# Fitting a nanobody to a helical face of an ester cyclase

A phenylalanine sits among the glutamates of a helix near the N-terminus of this Pseudonocardiaceae ester cyclase. Its nonpolar ring and acidic surroundings form the site against which a nanobody (VHH) is varied here.

Target sequence: MSEENIELVRFVTEEGLNKGNLGFINDVFADDYEVHTAGLQLPKGPTAFKMAVEFWKRAFPDFTCGIQEMFAAGDLVGLRFRTTGTHTGPLMWMPPTHGTFVVEGVDLHRVRDGKVTESWISDDFPRILFELGIVEEPKPPVGAGGPPQGVAIPEAKAS

Starting nanobody: DVQLQESGGGSVQAGGSLTLSCTASGLIYPPWKMGWYRQAPGKERELIATITYYGSAKYKDSVQGRFIITRDNTGDNTKSTVTLQMNRLKPEDTAVYYCNTKKRYRDPDTWGQGTRVTVSS

Predicted structure:
């Protein structure tokens, strides 16, 4: 059971998310499948996965979720991953920047009766926006309770 | 459409062995699970073995330990090959054998011709 559950989450990640194959989604996702992700409300059912894949692939056709670690505990499968992509398509209302990102994340998936029934997705979307240069990353104030001085000061940069 | 071609059936004495083969072609996407089914005369088709895309196998109790399912997803998403090695065959194993994808809650809509296995006492 636990090994097959890990295999199922791997299959969905590699064949669905990475390769864009969506023909199997009704065989592997529950009809009442729920996806929990920050700031988005997706419909219940396998369509939620399709919409998520299309969201990522539209902005980042080379989007890849690299599986780093997986484990199972009961009906839950934990997945640590590293995502990569090149911003060559529109990201919501934002035009392509042609930048790249490499960010880490974790997901939890519930698997019951051989189907994915629920997912909690942590894709670190703000980090992606920082790496693409769309949003400026907040920096801690210098000297305001920060680490001891000895941290390298950013060098003057070319333009 | 998916096309299923089973082969390797025949007649064998009890205690003998046969190897069945199946090619599923016309696949647009790789199926998560493949299975071997069988249908004895006058009986319903039954699922006897399944295998995941990554090779994890499960068996109905009546064939556990005697049958071995394997799967080869050659690097082309349009084709999948599944094999059933049947050992220590019994007259009760007499049936037409079919391969197919394993659907979530119902049998697949399309079936191959199957391959007939007859086991004599």
């Amino acid at each position: 059971m636990s090994e097959e559950n890990i295999e199922l989450v791997r299959f969905v990640t590699e064949e669905g998310l990475n390769k864009g194959n969506l023909g199997f989604i009704n065989d592997v996702f529950a009809d009442d499948y729920e996806v929990h992700t920050a700031g988005l409300q997706l419909p219940k059912g396998p369509t939620a996965f399709k919409m998520a894949v299309e969201f990522w692939k539209r902005a980042f056709p080379d989007f890849t979720c690299g599986i780093q670690e997986m484990f199972a505990a009961g009906d839950l499968v934990g997945l640590r991953f590293r995502t990569t992509g090149t911003h060559t398509g529109p990201l919501m209302w934002m035009p392509p920047t042609h930048g790249t990102f490499v960010v880490e994340g974790v997901d939890l998936h519930r698997v019951r009766d051989g189907k994915v029934t629920e997912s909690w997705i942590s894709d670190d979307f703000p980090r992606i926006l920082f790496e693409l240069g769309i949003v400026e990353e907040p920096k801690p104030p210098v000297g305001a309770g920060g680490p001891p001085q000895g941290v390298a000061i950013p060098e003057a940069k070319a333009s | 459409d998916v096309q299923l071609q089973e082969s390797g059936g025949g007649s064998v004495q009890a205690g003998g062995s046969l190897t069945l083969s199946c090619t599923a072609s016309g696949l647009i996407y790789p199926p998560w699970k493949m299975g071997w089914y069988r249908q004895a005369p006058g009986k319903e088709r039954e699922l006897i073995a399944t295998i995941t895309y990554y090779g994890s196998a499960k068996y109905k109790d009546s064939v556990q330990g005697r049958f071995i399912i394997t799967r080869d997803n050659t690097g082309d998403n349009t084709k999948s090959t599944v094999t059933l090695q049947m050992n220590r065959l019994k007259p009760e194993d007499t049936a037409v054998y079919y391969c197919n994808t394993k659907k979530r809650y119902r049998d697949p809509d399309t079936w191959g011709q199957g391959t007939r296995v007859t086991v004599s006492s």

All structures and binding outcomes below are computational estimates, and none has been measured. Residues are numbered sequentially along each chain, not by an antibody scheme.

The phenylalanine is target Phe11. In the starting model it meets binder Trp32, from the CDR1 loop, and Tyr53 and Tyr54, from CDR2. Nearby, binder Thr52 and Ser56 hydrogen-bond to target Glu7, while binder Lys33 and Lys58 form salt bridges with target Glu4.

## 1. Tyr54Ser

Tyr54Ser, in CDR2, is predicted to bind far worse than the starting design. The tyrosine lies against target Glu7, Arg10 and Phe11, whereas the serine variant cannot be placed reliably on the target. Serine keeps a hydroxyl but probably lacks the reach and surface to span this turn of helix.

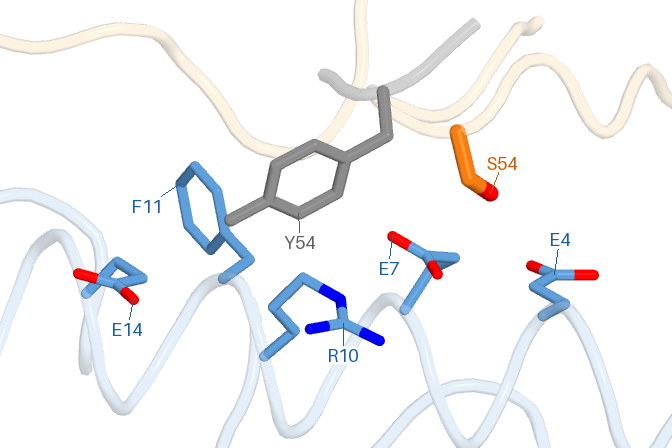
Tyr54Ser beside target Glu7, Arg10 and Phe11, with the old side chain gray, the new one orange and target residues blue. In every panel, a dashed line is a polar contact in that particular model; the discussion ignores those that don't recur across predictions.

## 2. Pro31Leu and Arg104Pro

With Pro31Leu in CDR1 and Arg104Pro in CDR3, predicted affinity falls. Binder Pro31 only grazes target Phe11, and the leucine rests against target Leu8. Proline at binder position 104 gives up the arginine's salt bridge to target Asp31, its hydrogen bond to the Asn26 backbone and its contacts with Asp27 and Lys115.

The nanobody also shifts, gaining backbone hydrogen bonds to target Glu7 but drawing its Trp32 away from target Glu7 and Leu8. Either swap could be responsible.

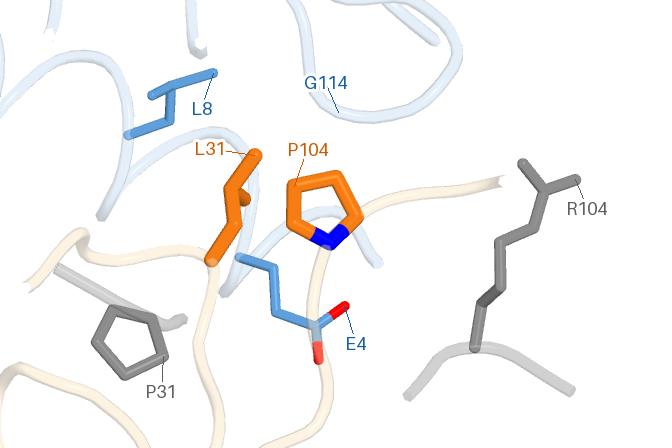
Pro31Leu and Arg104Pro with target Glu4, Leu8 and Gly114, the old binder overlaid on the new pose.

## 3. Tyr54Asn

The calculation strongly disfavors Tyr54Asn. The ring's contacts with target Glu7, Arg10 and Phe11 give way to an uncertain binding geometry. Asparagine is larger than serine and also forms hydrogen bonds, so the two results suggest that polarity cannot replace a broad ring here.

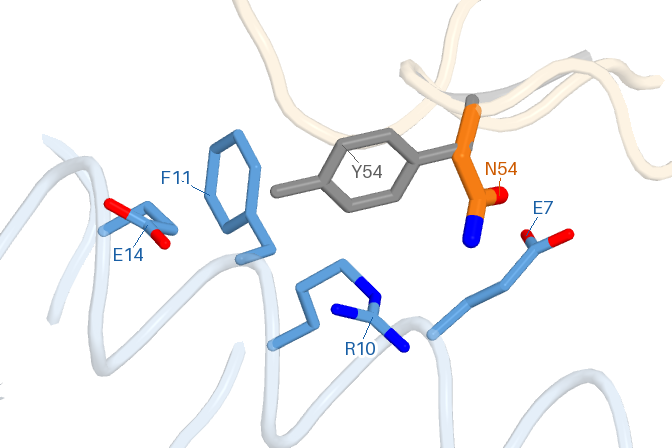
Tyr54Asn overlaid on the earlier design's pose, with target Glu7, Arg10, Phe11 and Glu14.

## 4. Trp32Arg

Trp32Arg, in CDR1, is far inferior by the score. The tryptophan contacts target Glu7 and a nonpolar cluster of Leu8, Phe11 and Val28; with arginine, no dependable complex emerges. Although a positive charge might seem suited to an acidic target, this spot probably calls for a wide hydrophobic surface.

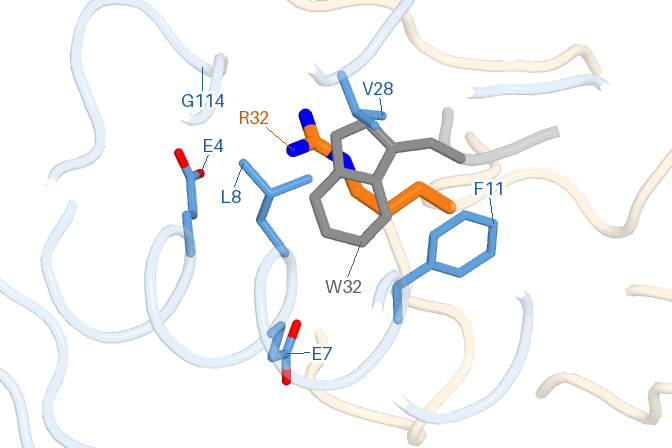
Trp32Arg among target Glu7, Leu8, Phe11 and Val28.

## 5. Tyr53Gln

For Tyr53Gln, in CDR2, the predicted effect is strongly negative. The tyrosine leans on target Phe11, while the glutamine variant has no well-defined position on the target. A flexible amide is plausibly a poor substitute for contact between two aromatic side chains. The starting nanobody remains the best design so far.

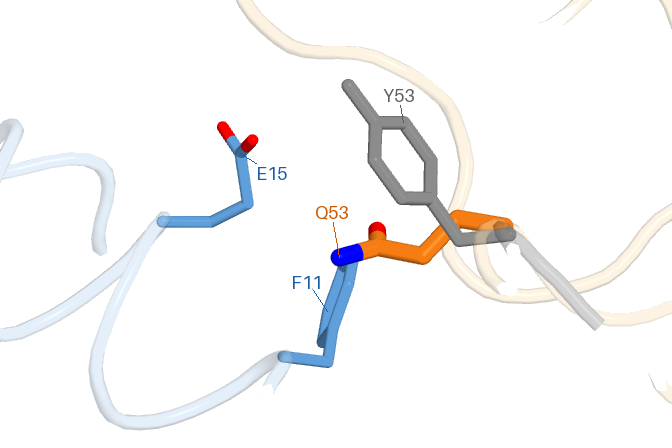
Tyr53Gln overlaid on the earlier design's pose, with target Phe11 and Glu15.

## 6. Lys103Leu and Tyr105Gly

The CDR3 swaps Lys103Leu and Tyr105Gly give a variant predicted to bind far better. Neither new residue makes a lasting contact with the target, and of the old pair only Lys103 brushes target Asp27. The changes appear elsewhere: binder Lys102 gains a salt bridge to target Asp27, binder Pro30 meets target Phe11, and binder Arg104 stops resting against target Asp27 and Lys115.

The benefit may be indirect, with the loop rearranging and easing the like-charge encounter between binder Arg104 and target Lys115. The share of each swap is unknown. Both are carried forward in the best design so far.

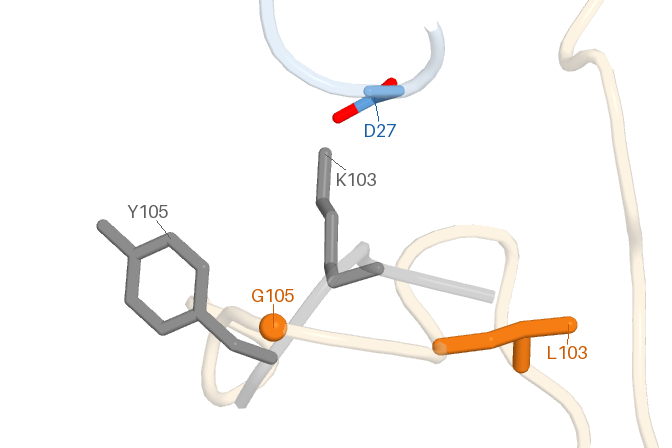
Lys103Leu and Tyr105Gly with target Asp27.

## 7. Trp32His

Trp32His makes predicted affinity fall sharply from that of the best design so far. Histidine retains none of the tryptophan's contacts with target Glu7, Leu8, Phe11 and Val28. The nanobody moves, its Tyr29 leaving target Gly23 and its Pro30 leaving target Glu15, although its CDR2 backbone gains hydrogen bonds to target Glu7. A smaller, more polar ring seems unable to anchor CDR1.

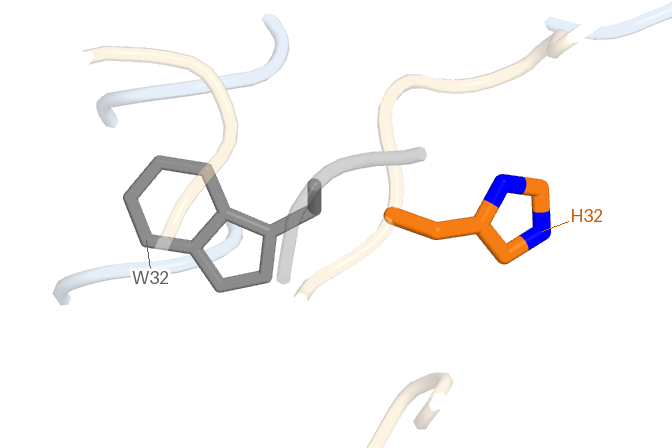
Trp32His with the old binder overlaid on the new pose and no target residue near enough to draw.

## 8. Trp32Met and Tyr53Ile

Together, Trp32Met and Tyr53Ile are strongly disfavored by the calculation. Methionine still touches target Glu7, Leu8 and Phe11 but misses Val28, and isoleucine keeps the contact with Phe11. Binder Tyr29 gains a contact with that ring as binder Pro30 loses one. Binder Thr52 also parts from target Glu4, and binder Lys102 from target Asp27.

Hydrophobic character alone appears insufficient at one or both positions, where size and aromatic shape may also matter.

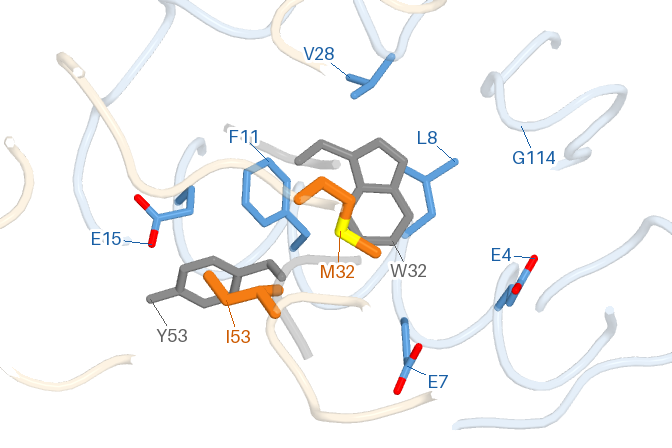
Trp32Met and Tyr53Ile with target Glu7, Leu8, Phe11, Glu15 and Val28.

## 9. Thr52Ser

The CDR2 variant Thr52Ser is predicted to bind worse. Serine preserves the hydrogen bond to target Glu7 but loses the contact with target Glu4. The two side chains differ by one methyl group, which probably supplies useful packing.

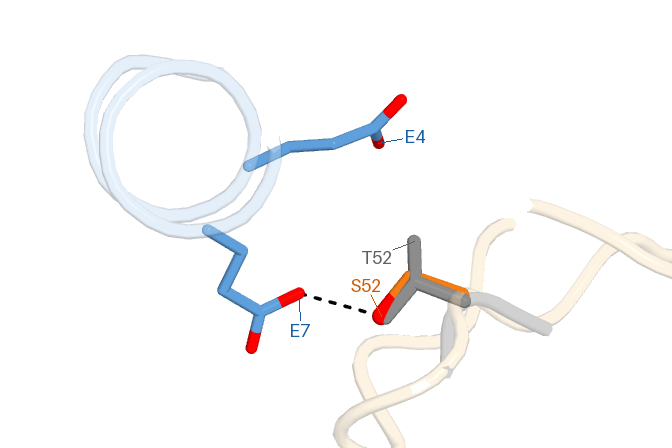
Thr52Ser beside target Glu4 and Glu7.

## 10. Thr52Val

Thr52Val has a large negative predicted effect. Valine makes the opposite trade, staying against target Glu4 but offering no hydroxyl to target Glu7. Comparison with serine suggests that both branches of threonine contribute and that the hydrogen bond matters more, perhaps because a carboxylate is costly to cover without a polar partner.

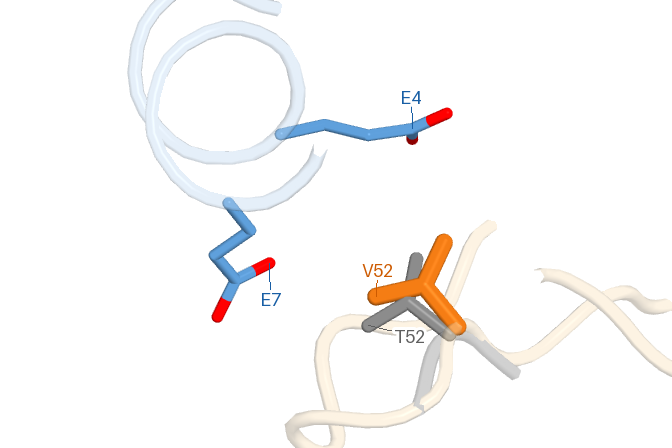
Thr52Val beside target Glu4 and Glu7.

## 11. Pro31Leu

With Pro31Leu as the only swap, predicted affinity rises. Leucine, like proline, merely skims target Phe11, so its own contacts do not explain the gain. Binder Pro30, however, now reaches target Asn21 and Phe24, and binder Tyr53 reaches target Glu15, while binder Tyr29 loses a hydrogen bond to the target Gly23 backbone. Replacing one of two consecutive prolines may let CDR1 settle more closely.

Leu31 joins Leu103 and Gly105 in the best design so far. This casts suspicion on Arg104Pro in variant 2, although the CDR3 background there is different.

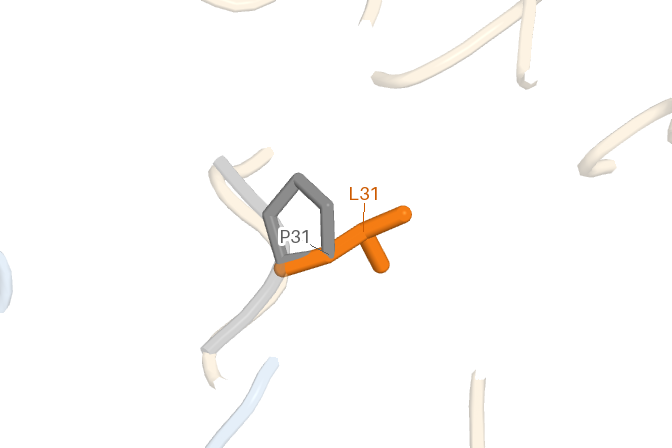
Pro31Leu, with no target residue near enough to draw.

## 12. Tyr29Pro and Ser56Val

Combining Tyr29Pro in CDR1 with Ser56Val in CDR2 yields a variant far inferior by the score. Beforehand, the tyrosine lies against target Gly23 and Phe24 and the serine hydrogen-bonds to target Glu7; afterward, the modelled complex is too uncertain to read. Proline removes the aromatic ring and constrains the backbone, and valine removes a hydroxyl, so either could account for the loss.

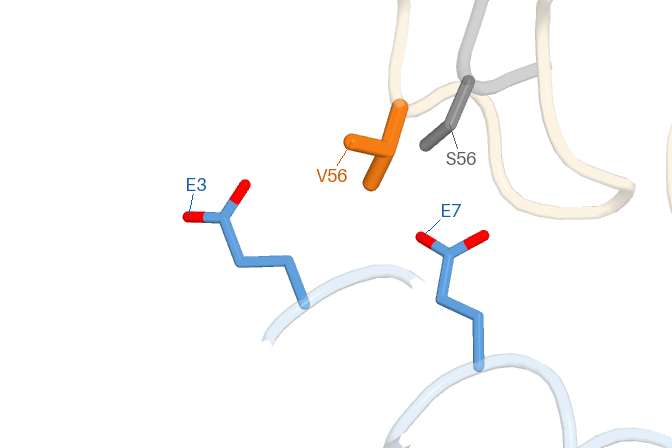
Ser56Val beside target Glu3 and Glu7.

## 13. Tyr29Leu

Tyr29Leu is predicted to bind much worse. Where tyrosine covers target Gly23 and Phe24, leucine scarcely reaches Gly23. CDR2 is affected too: binder Tyr53 leaves target Glu15, and binder Tyr54 loses a hydrogen bond to the target Phe11 backbone. Contact with this target loop may help steady the rest of the interface.

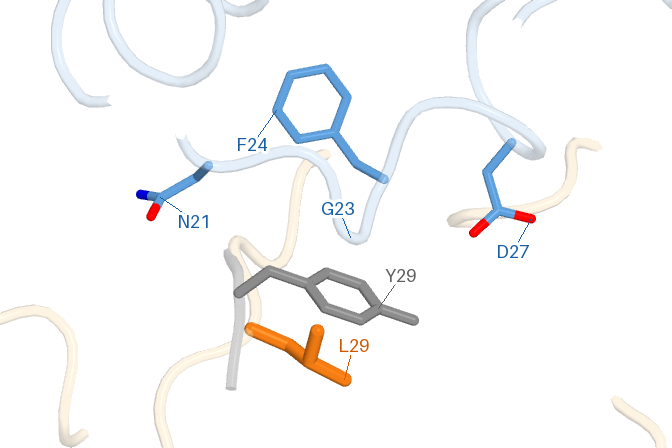
Tyr29Leu with target Asn21, Gly23, Phe24 and Asp27.

## 14. Leu31Tyr and Tyr54Trp

When Leu31Tyr accompanies Tyr54Trp, predicted affinity falls steeply. Binder position 31 stays peripheral, lightly touching target Phe11 and now Asp27. The tryptophan keeps the contacts with target Glu7, Arg10 and Phe11, adds Glu14, and hydrogen-bonds to the backbone of Glu7 instead of Phe11. These contacts do not readily explain the drop, and neither swap is isolated, but touching more of the target evidently does not guarantee a better prediction.

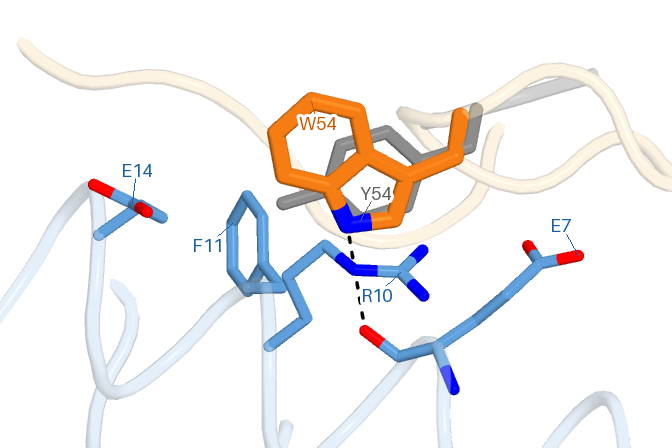
Tyr54Trp with target Glu7, Arg10, Phe11 and Glu14.

## 15. Pro30Asn and Arg104Pro

Pro30Asn with Arg104Pro is heavily disfavored by the calculation. In CDR1, binder Pro30 nestles among target Phe11, Glu15, Asn21 and Phe24, and asparagine holds none of these contacts. Binder Tyr53 also loses target Glu15.

In CDR3, an arginine that only brushes target Asp113 and Lys115 becomes a proline resting on Gly114 and Lys115, and binder Leu103 meets target Asp27. The lost contacts point toward Pro30Asn as the cause, but Arg104Pro is never tested alone and may contribute.

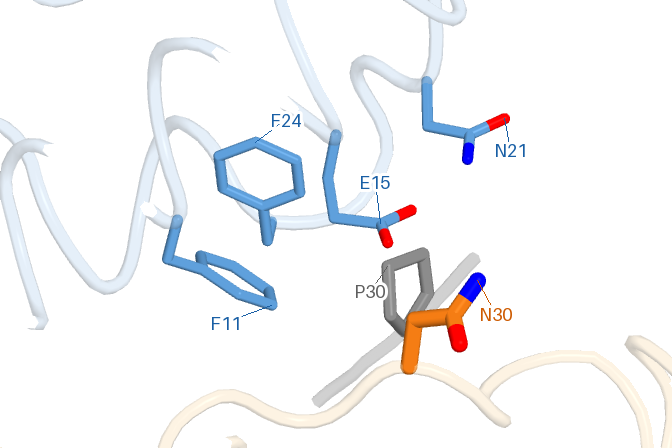
Pro30Asn among target Phe11, Glu15, Asn21 and Phe24.

## 16. Tyr29Glu

The predicted effect of Tyr29Glu is negative. Glutamate exchanges the ring's packing against target Gly23 and Phe24 for contacts with Asn21 and Leu22, plus hydrogen bonds to the Leu22 and Gly23 backbone. These polar interactions may partly compensate for the missing ring, which would explain a milder penalty than leucine incurs.

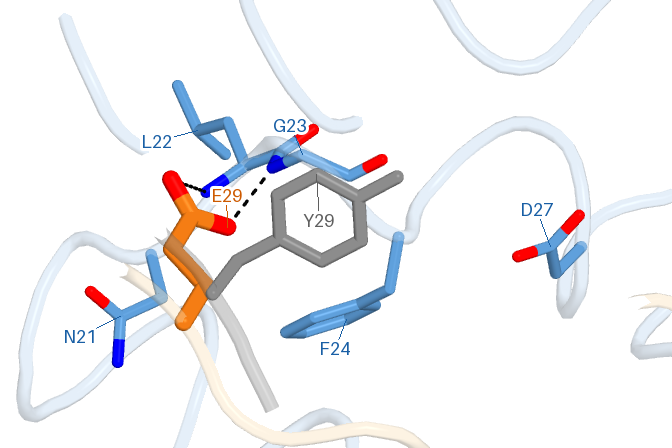
Tyr29Glu with target Asn21, Leu22, Gly23 and Phe24.

## The resulting design

The best design overall is variant 11, carrying Pro31Leu, Lys103Leu and Tyr105Gly. It is predicted to bind far better than the starting nanobody, and its interface is modelled with confidence.

Final nanobody: DVQLQESGGGSVQAGGSLTLSCTASGLIYPLWKMGWYRQAPGKERELIATITYYGSAKYKDSVQGRFIITRDNTGDNTKSTVTLQMNRLKPEDTAVYYCNTKLRGRDPDTWGQGTRVTVSS

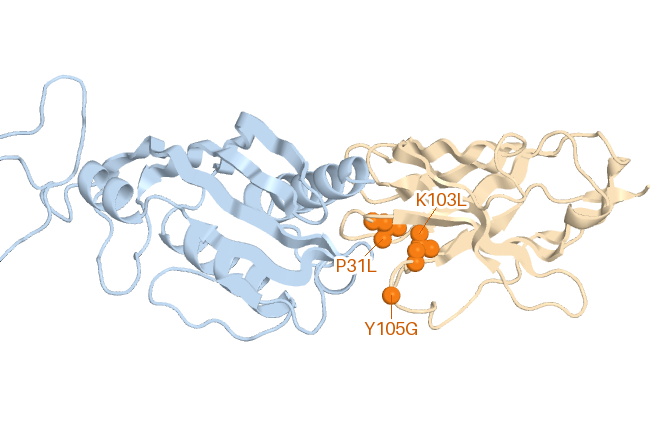
The whole final complex, with the target pale blue, the binder pale orange and the side chains that differ from the start as orange spheres.

## What this target wants from a binder

The predictions favor rings gathered around target Phe11. Binder Trp32 covers the nonpolar patch extending to target Leu8 and Val28, while binder Tyr53 and Tyr54 lie along the helix. Compact binder Pro30 contacts both target Phe11 and Phe24, and binder Tyr29 rests on the target loop at Gly23 and Phe24.

Beside this core, the calculation favors polar partners for target Glu7. Threonine suits binder position 52, offering both a hydroxyl and a methyl group, and binder Ser56 adds another hydroxyl, though its role is not isolated. Binder Lys33 and Lys58 pair with target Glu4 in the model but are never varied.

The swaps to avoid, by these predictions, are those that trade the contacting aromatics for polar or aliphatic side chains, or remove the hydroxyl at binder position 52. Extra bulk at binder positions 31 and 54 together is also disfavored, as are both variants containing Arg104Pro. The predicted gains come from loop positions that hardly touch the target, with leucine at 31 and the leucine and glycine pair at 103 and 105, probably because they help neighboring residues fit.